# Mutating an antibody Fv against a glutaredoxin family protein

The target is a glutaredoxin family protein from Gammaproteobacteria, possibly a single domain of it: MTRRVAKLYVTDDCSLCDIALDMLIRSKVMSGVVLTTVDVALDDDLFTTYGDLIPVLAYAGNTMNWPFTMTDIESFIAQSEKRS

The starting Fv, with its heavy chain (HC) and light chain (LC) each numbered sequentially: VH: DVQLQESGPSLVKPSQTLSLTCSVTGDSDTSDYWSWIRKFPGNRLEYMGYVDYFRDIDYNPSLKSRISITRDTSKNQYYLDLNSVTTEDTATYYCANGWVEYWGQGTLVTVSA VL: DIVLTQSPATLSVTPGNSVSLSCRASQSIGRNLHWYQQKSHESPRLLIKYTSFSMSGIPSRFRGRGRGTRFRLSINSVETEDFGMYFCQQISNDNSTFGGGTKLEIK

Here is the predicted structure of the unmutated complex.
Amino acid sequence: MTRRVAKLYVTDDCSLCDIALDMLIRSKVMSGVVLTTVDVALDDDLFTTYGDLIPVLAYAGNTMNWPFTMTDIESFIAQSEKRS
Amino acid sequence: DVQLQESGPSLVKPSQTLSLTCSVTGDSDTSDYWSWIRKFPGNRLEYMGYVDYFRDIDYNPSLKSRISITRDTSKNQYYLDLNSVTTEDTATYYCANGWVEYWGQGTLVTVSA
Amino acid sequence: DIVLTQSPATLSVTPGNSVSLSCRASQSIGRNLHWYQQKSHESPRLLIKYTSFSMSGIPSRFRGRGRGTRFRLSINSVETEDFGMYFCQQISNDNSTFGGGTKLEIK
């Protein structure tokens, strides 16, 4: 994945994942960031890494696990962009 | 609000290069993605590719050998070059901003001898 | 490539009735699906992103739902300004693709 692309690691039928996605869609700091969801149940390595942690936001080589707030999202994006 | 306008020739001969400009006005951010999409006769849409503010690019694999998308941030302009066109490249070409949230008006380009 | 199949190709409806448009993906795309409306002689307009998140200014009669490989766009009580083309787009991988469209027309 390239810069300005974020992934949200999720599974189907995950209410916390739906809450996280809605927060990200509504976040102004995510404007101009391409967000895609990734179903961890479809990949054994992802399931091992993230299956107990979902939803997990990944951006610019960094990850942030649930729970997180709107303020946490803003801080995470800002700090991750400083590293680039 | 952001306004996008495509410009360039409406008629291009086969084997030549199709060159289009997207001019952006309003509250634009140089950190955004800038995409090109085309609509063929028969209403089929094709995502052609993008350039972002770091000048990173990604092209549709079917076009990779003949497409170039570039930008000039000082002019707030974004460019599409499509080489070696054929009549099958006849389409309405759109530029887009904000991950295809805002589209230009489109410009019809006909490829004909 | 991920193929999106929209059905039906054409949907005729009397204004005031409700409709549901289908988009099926050739493999799971999670919720990574957008819906566009394109009226005659206009540019496409983004209606809904990530399956169900309505864009600002989109009437509440437009609702998206689905997951995985099956997605639907519902329009409750169709109005005359709703006629036109509707496209789905997947953004699950590097090679984004569009469906073939559904034409919504007056019956």

All structures and binding outcomes here are computational predictions, and none comes from an assay.

## HC F54R

HC F54, in CDR-H2, has no steady contact with the target. Binding-wise, the F54R mutant is predicted to be unchanged, so the starting design remains the baseline. The arginine only grazes target E81, apparently too loosely for their opposite charges to help.

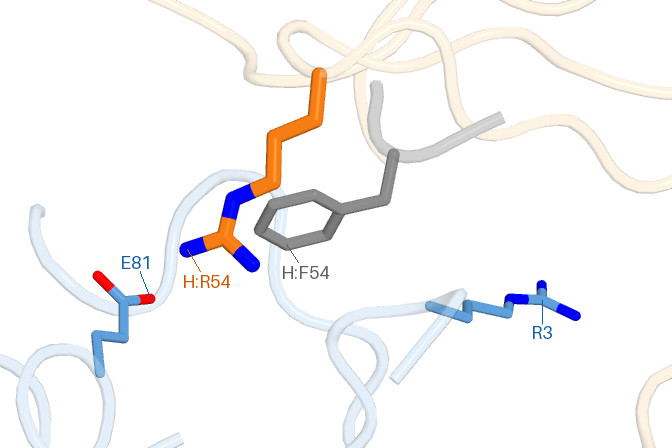
HC F54R near target R3 and E81, with the old side chain gray, the new one orange and target residues blue. Only one of the repeated predictions is pictured each time, with dashes for its possible hydrogen bonds; only those that persist from model to model count as bonds in the text.

## HC F54Y

The same unengaged phenylalanine becomes tyrosine, which adds a hydroxyl to the ring. Against the target, this mutant is predicted to perform on par with the baseline, and it is set aside. The tyrosine merely brushes target T2 and R4, and its hydroxyl finds no steady partner.

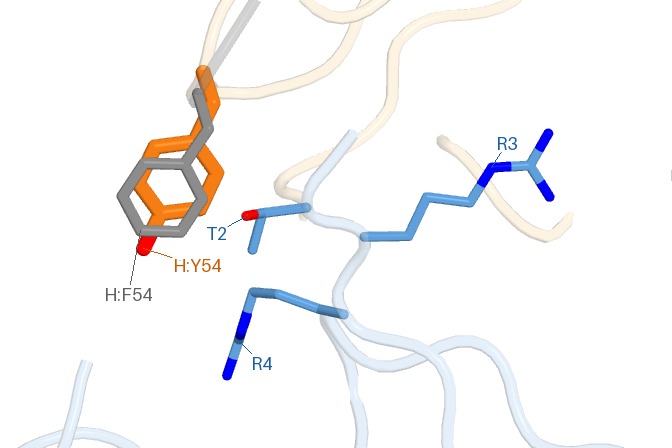
HC F54Y with target T2, R3 and R4.

## LC G30S

LC G30, in CDR-L1, lightly touches T37 on a target strand. The predicted interaction benefits greatly from G30S, and this mutant becomes the baseline.

The serine rests against target T37 and hydrogen-bonds to it. Next door, LC R31 gains hydrogen bonds to the backbone of target T11 and D12, although LC I91 loses its backbone bond to target T36. A small hydroxyl side chain suits a threonine partner, and replacing flexible glycine may also steady the loop.

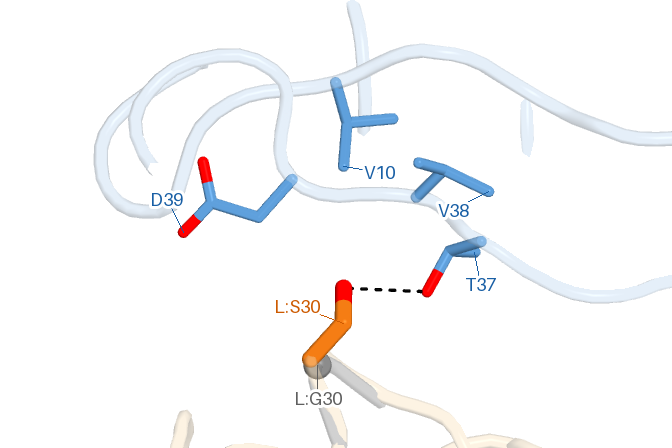
LC G30S with target V10, T37, V38 and D39.

## HC S31D and LC S52K

HC S31, in CDR-H1, skims target S31 and G32, while LC S52, in CDR-L2, has no steady contact. Together the mutations make predicted binding stronger, and both join the baseline.

The aspartate touches as little as the serine did. The lysine, however, lies against D18 on a target helix and forms a salt bridge with it, and LC R31 gains contact with target V10. The new charge pair is the likelier cause, though neither mutation is tested alone.

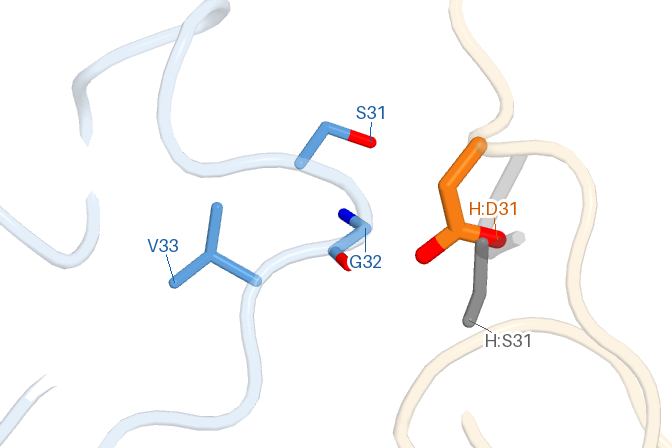
HC S31D with target S31, G32 and V33.

## HC D58E and LC R31F

HC D58, in CDR-H2, forms a salt bridge with target R3. LC R31 bridges to target D18, contacts V10 and L21, and hydrogen-bonds to the T11 backbone and, through its own backbone, to T37. In the prediction, the double mutant is severely impaired, and it is discarded.

The glutamate keeps its charge but loses hold of target R3. The phenylalanine retains only the contact with target V10 and the backbone bond to T37, since its ring can replace neither arginine's charge nor its hydrogen-bond donors. Losing salt bridges on both chains plausibly explains the drop.

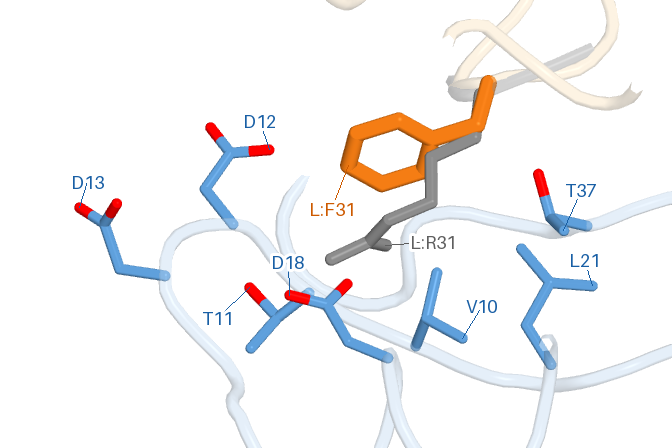
LC R31F with target V10, T11, D12, D13, D18, L21 and T37.

## LC S30D and LC N32G

LC S30 hydrogen-bonds to target T37. LC N32, also in CDR-L1, sits against target T36 and T37 and bonds to both the side chain and backbone of T37. This mutant is predicted to perform far worse than the baseline, so neither mutation is kept.

The aspartate preserves the hydrogen bond but brings a negative charge close to target D39. Glycine, lacking a side chain, hardly reaches target T37. The damage spreads, as LC R31 loses its salt bridge to target D18. Charge repulsion and the missing amide could both contribute.

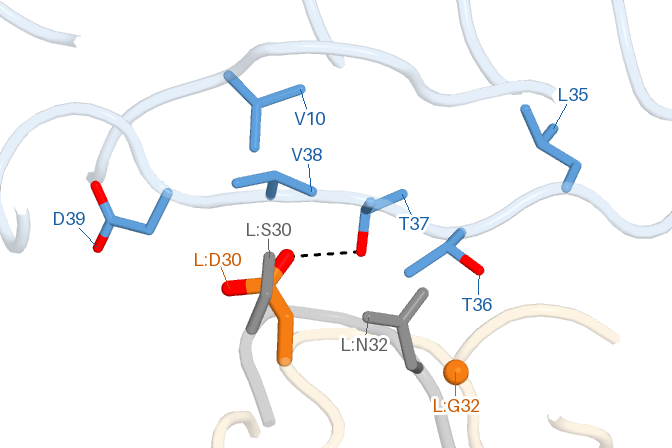
LC S30D and N32G with target V10, L35, T36, T37, V38 and D39.

## HC D56E

HC D56, in CDR-H2, leans on target M1. The modelled interaction is essentially unaffected by D56E, and the baseline stands. The longer acid contacts target T2 instead, seemingly trading one modest contact for another without gaining a polar bond.

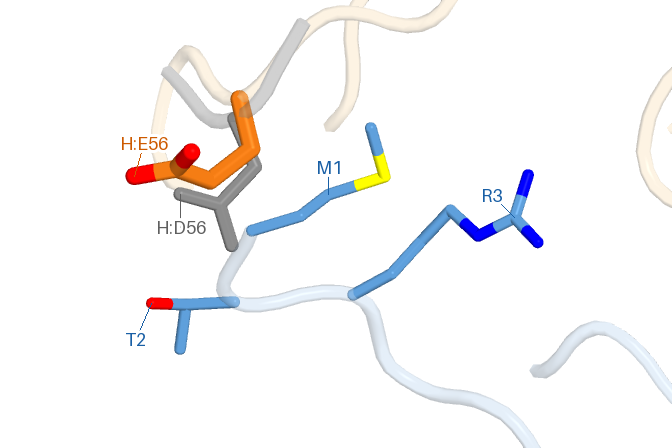
HC D56E with target M1, T2 and R3.

## HC F54L

In the current baseline, HC F54 just grazes target R4. F54L makes predicted binding no different and is not adopted. The leucine brushes target T2, while HC Y53 settles against R4. With charged, aromatic and aliphatic replacements all tolerated, HC position 54 seems to contribute little in these designs.

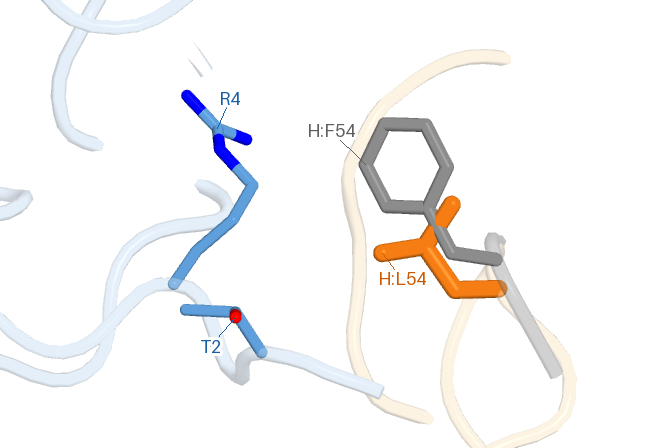
HC F54L with target T2 and R4.

## HC D56A and LC N32R

HC D56 contacts target M1, and LC N32 holds the target strand at T36 and T37. Predicted binding of the double mutant is severely impaired, and the baseline is retained.

The complex cannot be modelled reliably, so no new contacts can be read from it. A long arginine may not fit where the compact amide meets the strand. That would agree with the setback in the mutant carrying LC N32G, but a role for HC D56A cannot be excluded.

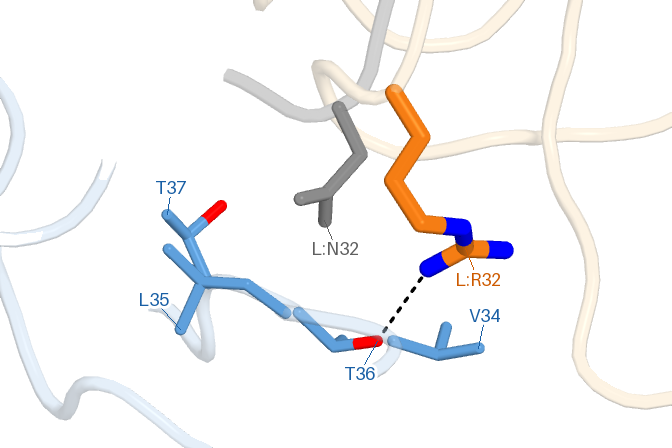
LC N32R with target V34, L35, T36 and T37.

## HC Y50F

HC Y50, in CDR-H2, lies against target R3. The Y50F mutant is expected to bind about as well as the baseline, which stays in place. Phenylalanine keeps the same contact, suggesting that the hydroxyl is dispensable here.

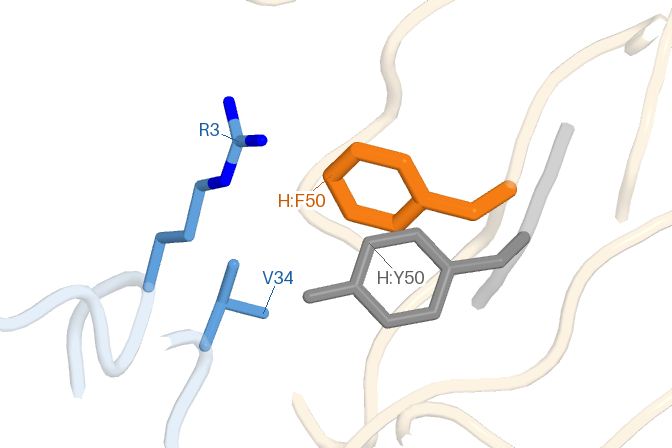
HC Y50F with target R3 and V34.

## LC Y50L and LC D94Y

LC Y50, in CDR-L2, covers target L21, I25 and L35 and hydrogen-bonds to the L35 backbone. LC D94, in CDR-L3, forms a salt bridge with target R3. The predicted interaction suffers when both are replaced, and the mutant is dropped.

The leucine still meets target I25 and L35 but gives up L21 and the hydrogen bond. The new tyrosine finds no steady partner, and LC R31 loses its contacts with target V10 and L21. Both mutations remove a polar interaction, so either could be responsible.

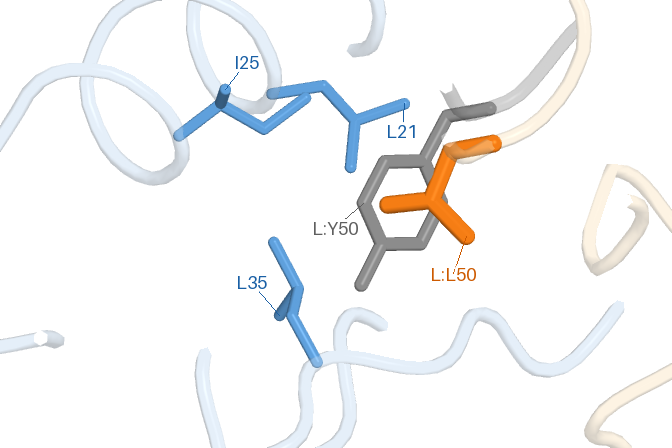
LC Y50L with target L21, I25 and L35.

## HC D58Q and LC I91R

HC D58 pairs with target R3, while LC I91, in CDR-L3, only skirts target L35 and T36. The two mutations make computed binding no different, and neither is carried forward.

The neutral glutamine gives up the salt bridge, the arginine only brushes target T36, and LC R31 gains contact with T37. Unless the changes offset each other, the HC D58 bridge is dispensable. This points to LC R31F as the likelier cause of the earlier loss with HC D58E.

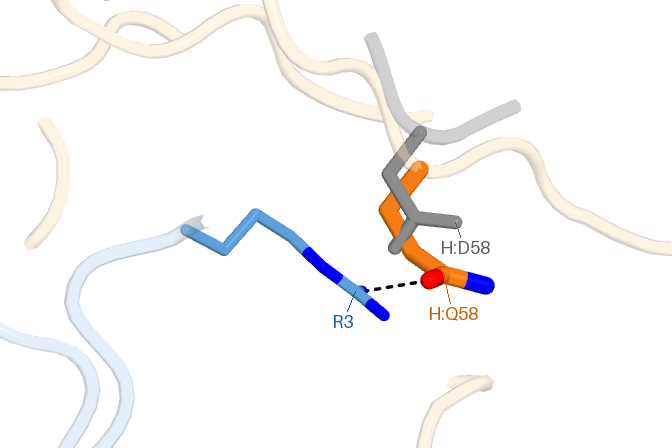
HC D58Q with target R3.

## HC D56N and LC M55A

HC D56 rests on target M1, and LC M55, in CDR-L2, has no steady contact. Binding-wise, the double mutant is predicted to be improved, and it becomes the baseline.

The asparagine hydrogen-bonds to the backbone of target T2 and lies against R3. Nearby, the HC D31 backbone bonds to target R4, and HC Y33 and Y50 gain contact with target V33 and V34, respectively. An amide can donate a hydrogen bond, which aspartate and glutamate normally cannot, and this may explain the gain. The alanine makes no steady contact, but an indirect effect remains possible.

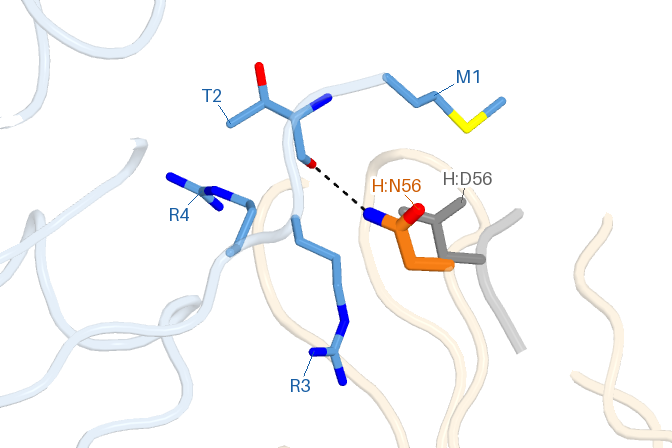
HC D56N with target M1, T2, R3 and R4.

## HC E101D

HC E101, in CDR-H3, has no steady contact with the target. The E101D mutant is predicted to perform on par with the baseline and is not kept. The shorter acid is equally unengaged, so there is probably little to gain or lose.

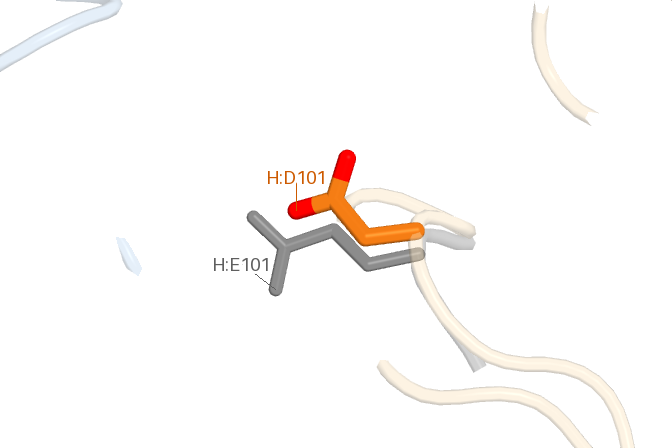
HC E101D, with no target residue close enough to be drawn.

## HC Y53S and HC I57T

In CDR-H2, HC Y53 lightly touches target R4, and HC I57 has no steady partner. The predicted interaction is largely unaffected, leaving the baseline as it is.

The serine hydrogen-bonds to target R4 and HC F54 gains contact with target E81, while the threonine remains unengaged. The contacts do not explain why these additions bring no benefit.

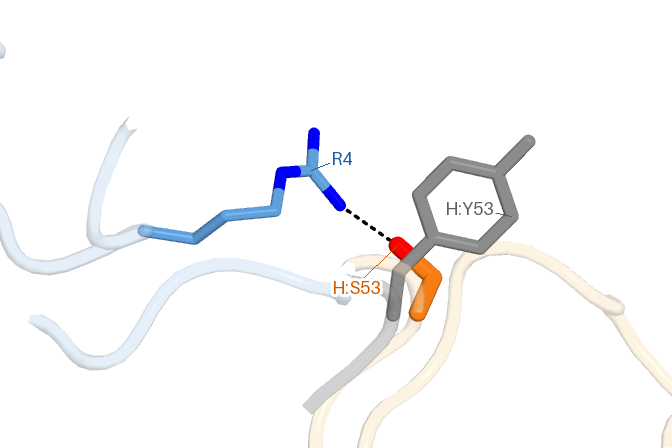
HC Y53S with target R4.

## HC D32Y and LC F53L

HC D32, in CDR-H1, skims target S31 and G32. LC F53, in CDR-L2, spreads over D18, L21, D22 and I25 on the target helix. These mutations make predicted binding much weaker, and they are rejected.

The tyrosine presses against target S31 and G32, while the leucine keeps only L21 and I25. Elsewhere, HC D31 loses its bond to target R4, HC W99 leaves I25, and LC S30 sits less snugly on T37. Reduced coverage of the helix, a bulky tyrosine shifting the fit, or both could be the cause.

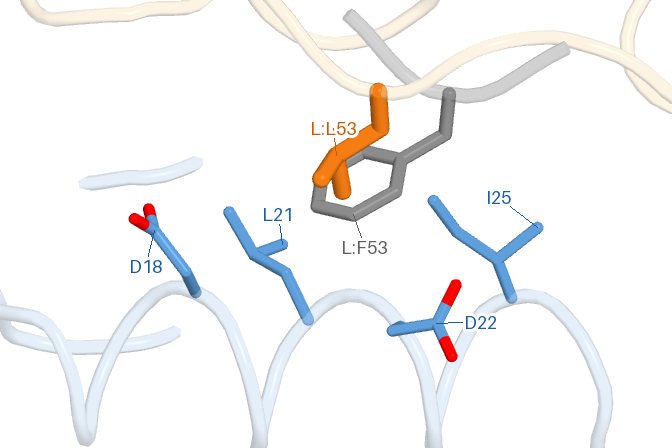
LC F53L with target D18, L21, D22 and I25.

## What the target wants from a binder

The best design carries HC S31D and D56N with LC G30S, S52K and M55A. Its interface is modelled with confidence, and it is predicted to bind far better than the starting Fv.

Its sequence is: VH: DVQLQESGPSLVKPSQTLSLTCSVTGDSDTDDYWSWIRKFPGNRLEYMGYVDYFRNIDYNPSLKSRISITRDTSKNQYYLDLNSVTTEDTATYYCANGWVEYWGQGTLVTVSA VL: DIVLTQSPATLSVTPGNSVSLSCRASQSISRNLHWYQQKSHESPRLLIKYTKFSASGIPSRFRGRGRGTRFRLSINSVETEDFGMYFCQQISNDNSTFGGGTKLEIK

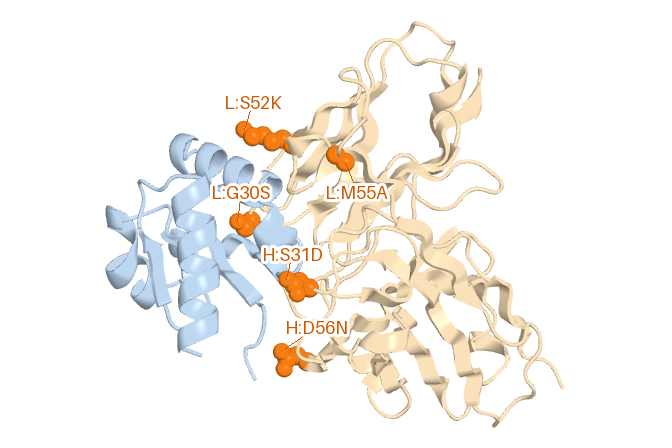
The final complex, with the target pale blue, the binder pale orange and side chains that differ from the start as orange spheres.

The predictions favor compact, neutral hydrogen-bonding side chains against the target strand at T36 and T37, namely serine at LC 30 and asparagine at LC 32. LC G30S is the only gain traced to a single mutation, so the other preferences are less certain.

On the target helix, they favor positive charges at LC 31 and 52 to pair with D18. They also favor aromatic rings at LC 50 and 53 over L21 and I25, with LC Y50 bonding to the target L35 backbone.

At the target's N-terminus, an amide at HC 56 appears to suit the T2 backbone. HC W99, which is never mutated, contacts target I25, M30, S31 and L35. HC 54 and 101 tolerate the replacements tried without gaining from them.

The predictions argue against an acid near target D39, removing or enlarging the LC N32 side chain, and losing the charge of LC R31. Leucine in place of either CDR-L2 aromatic and added bulk at HC 32 also look unfavorable, although each of these warnings comes from a double mutant.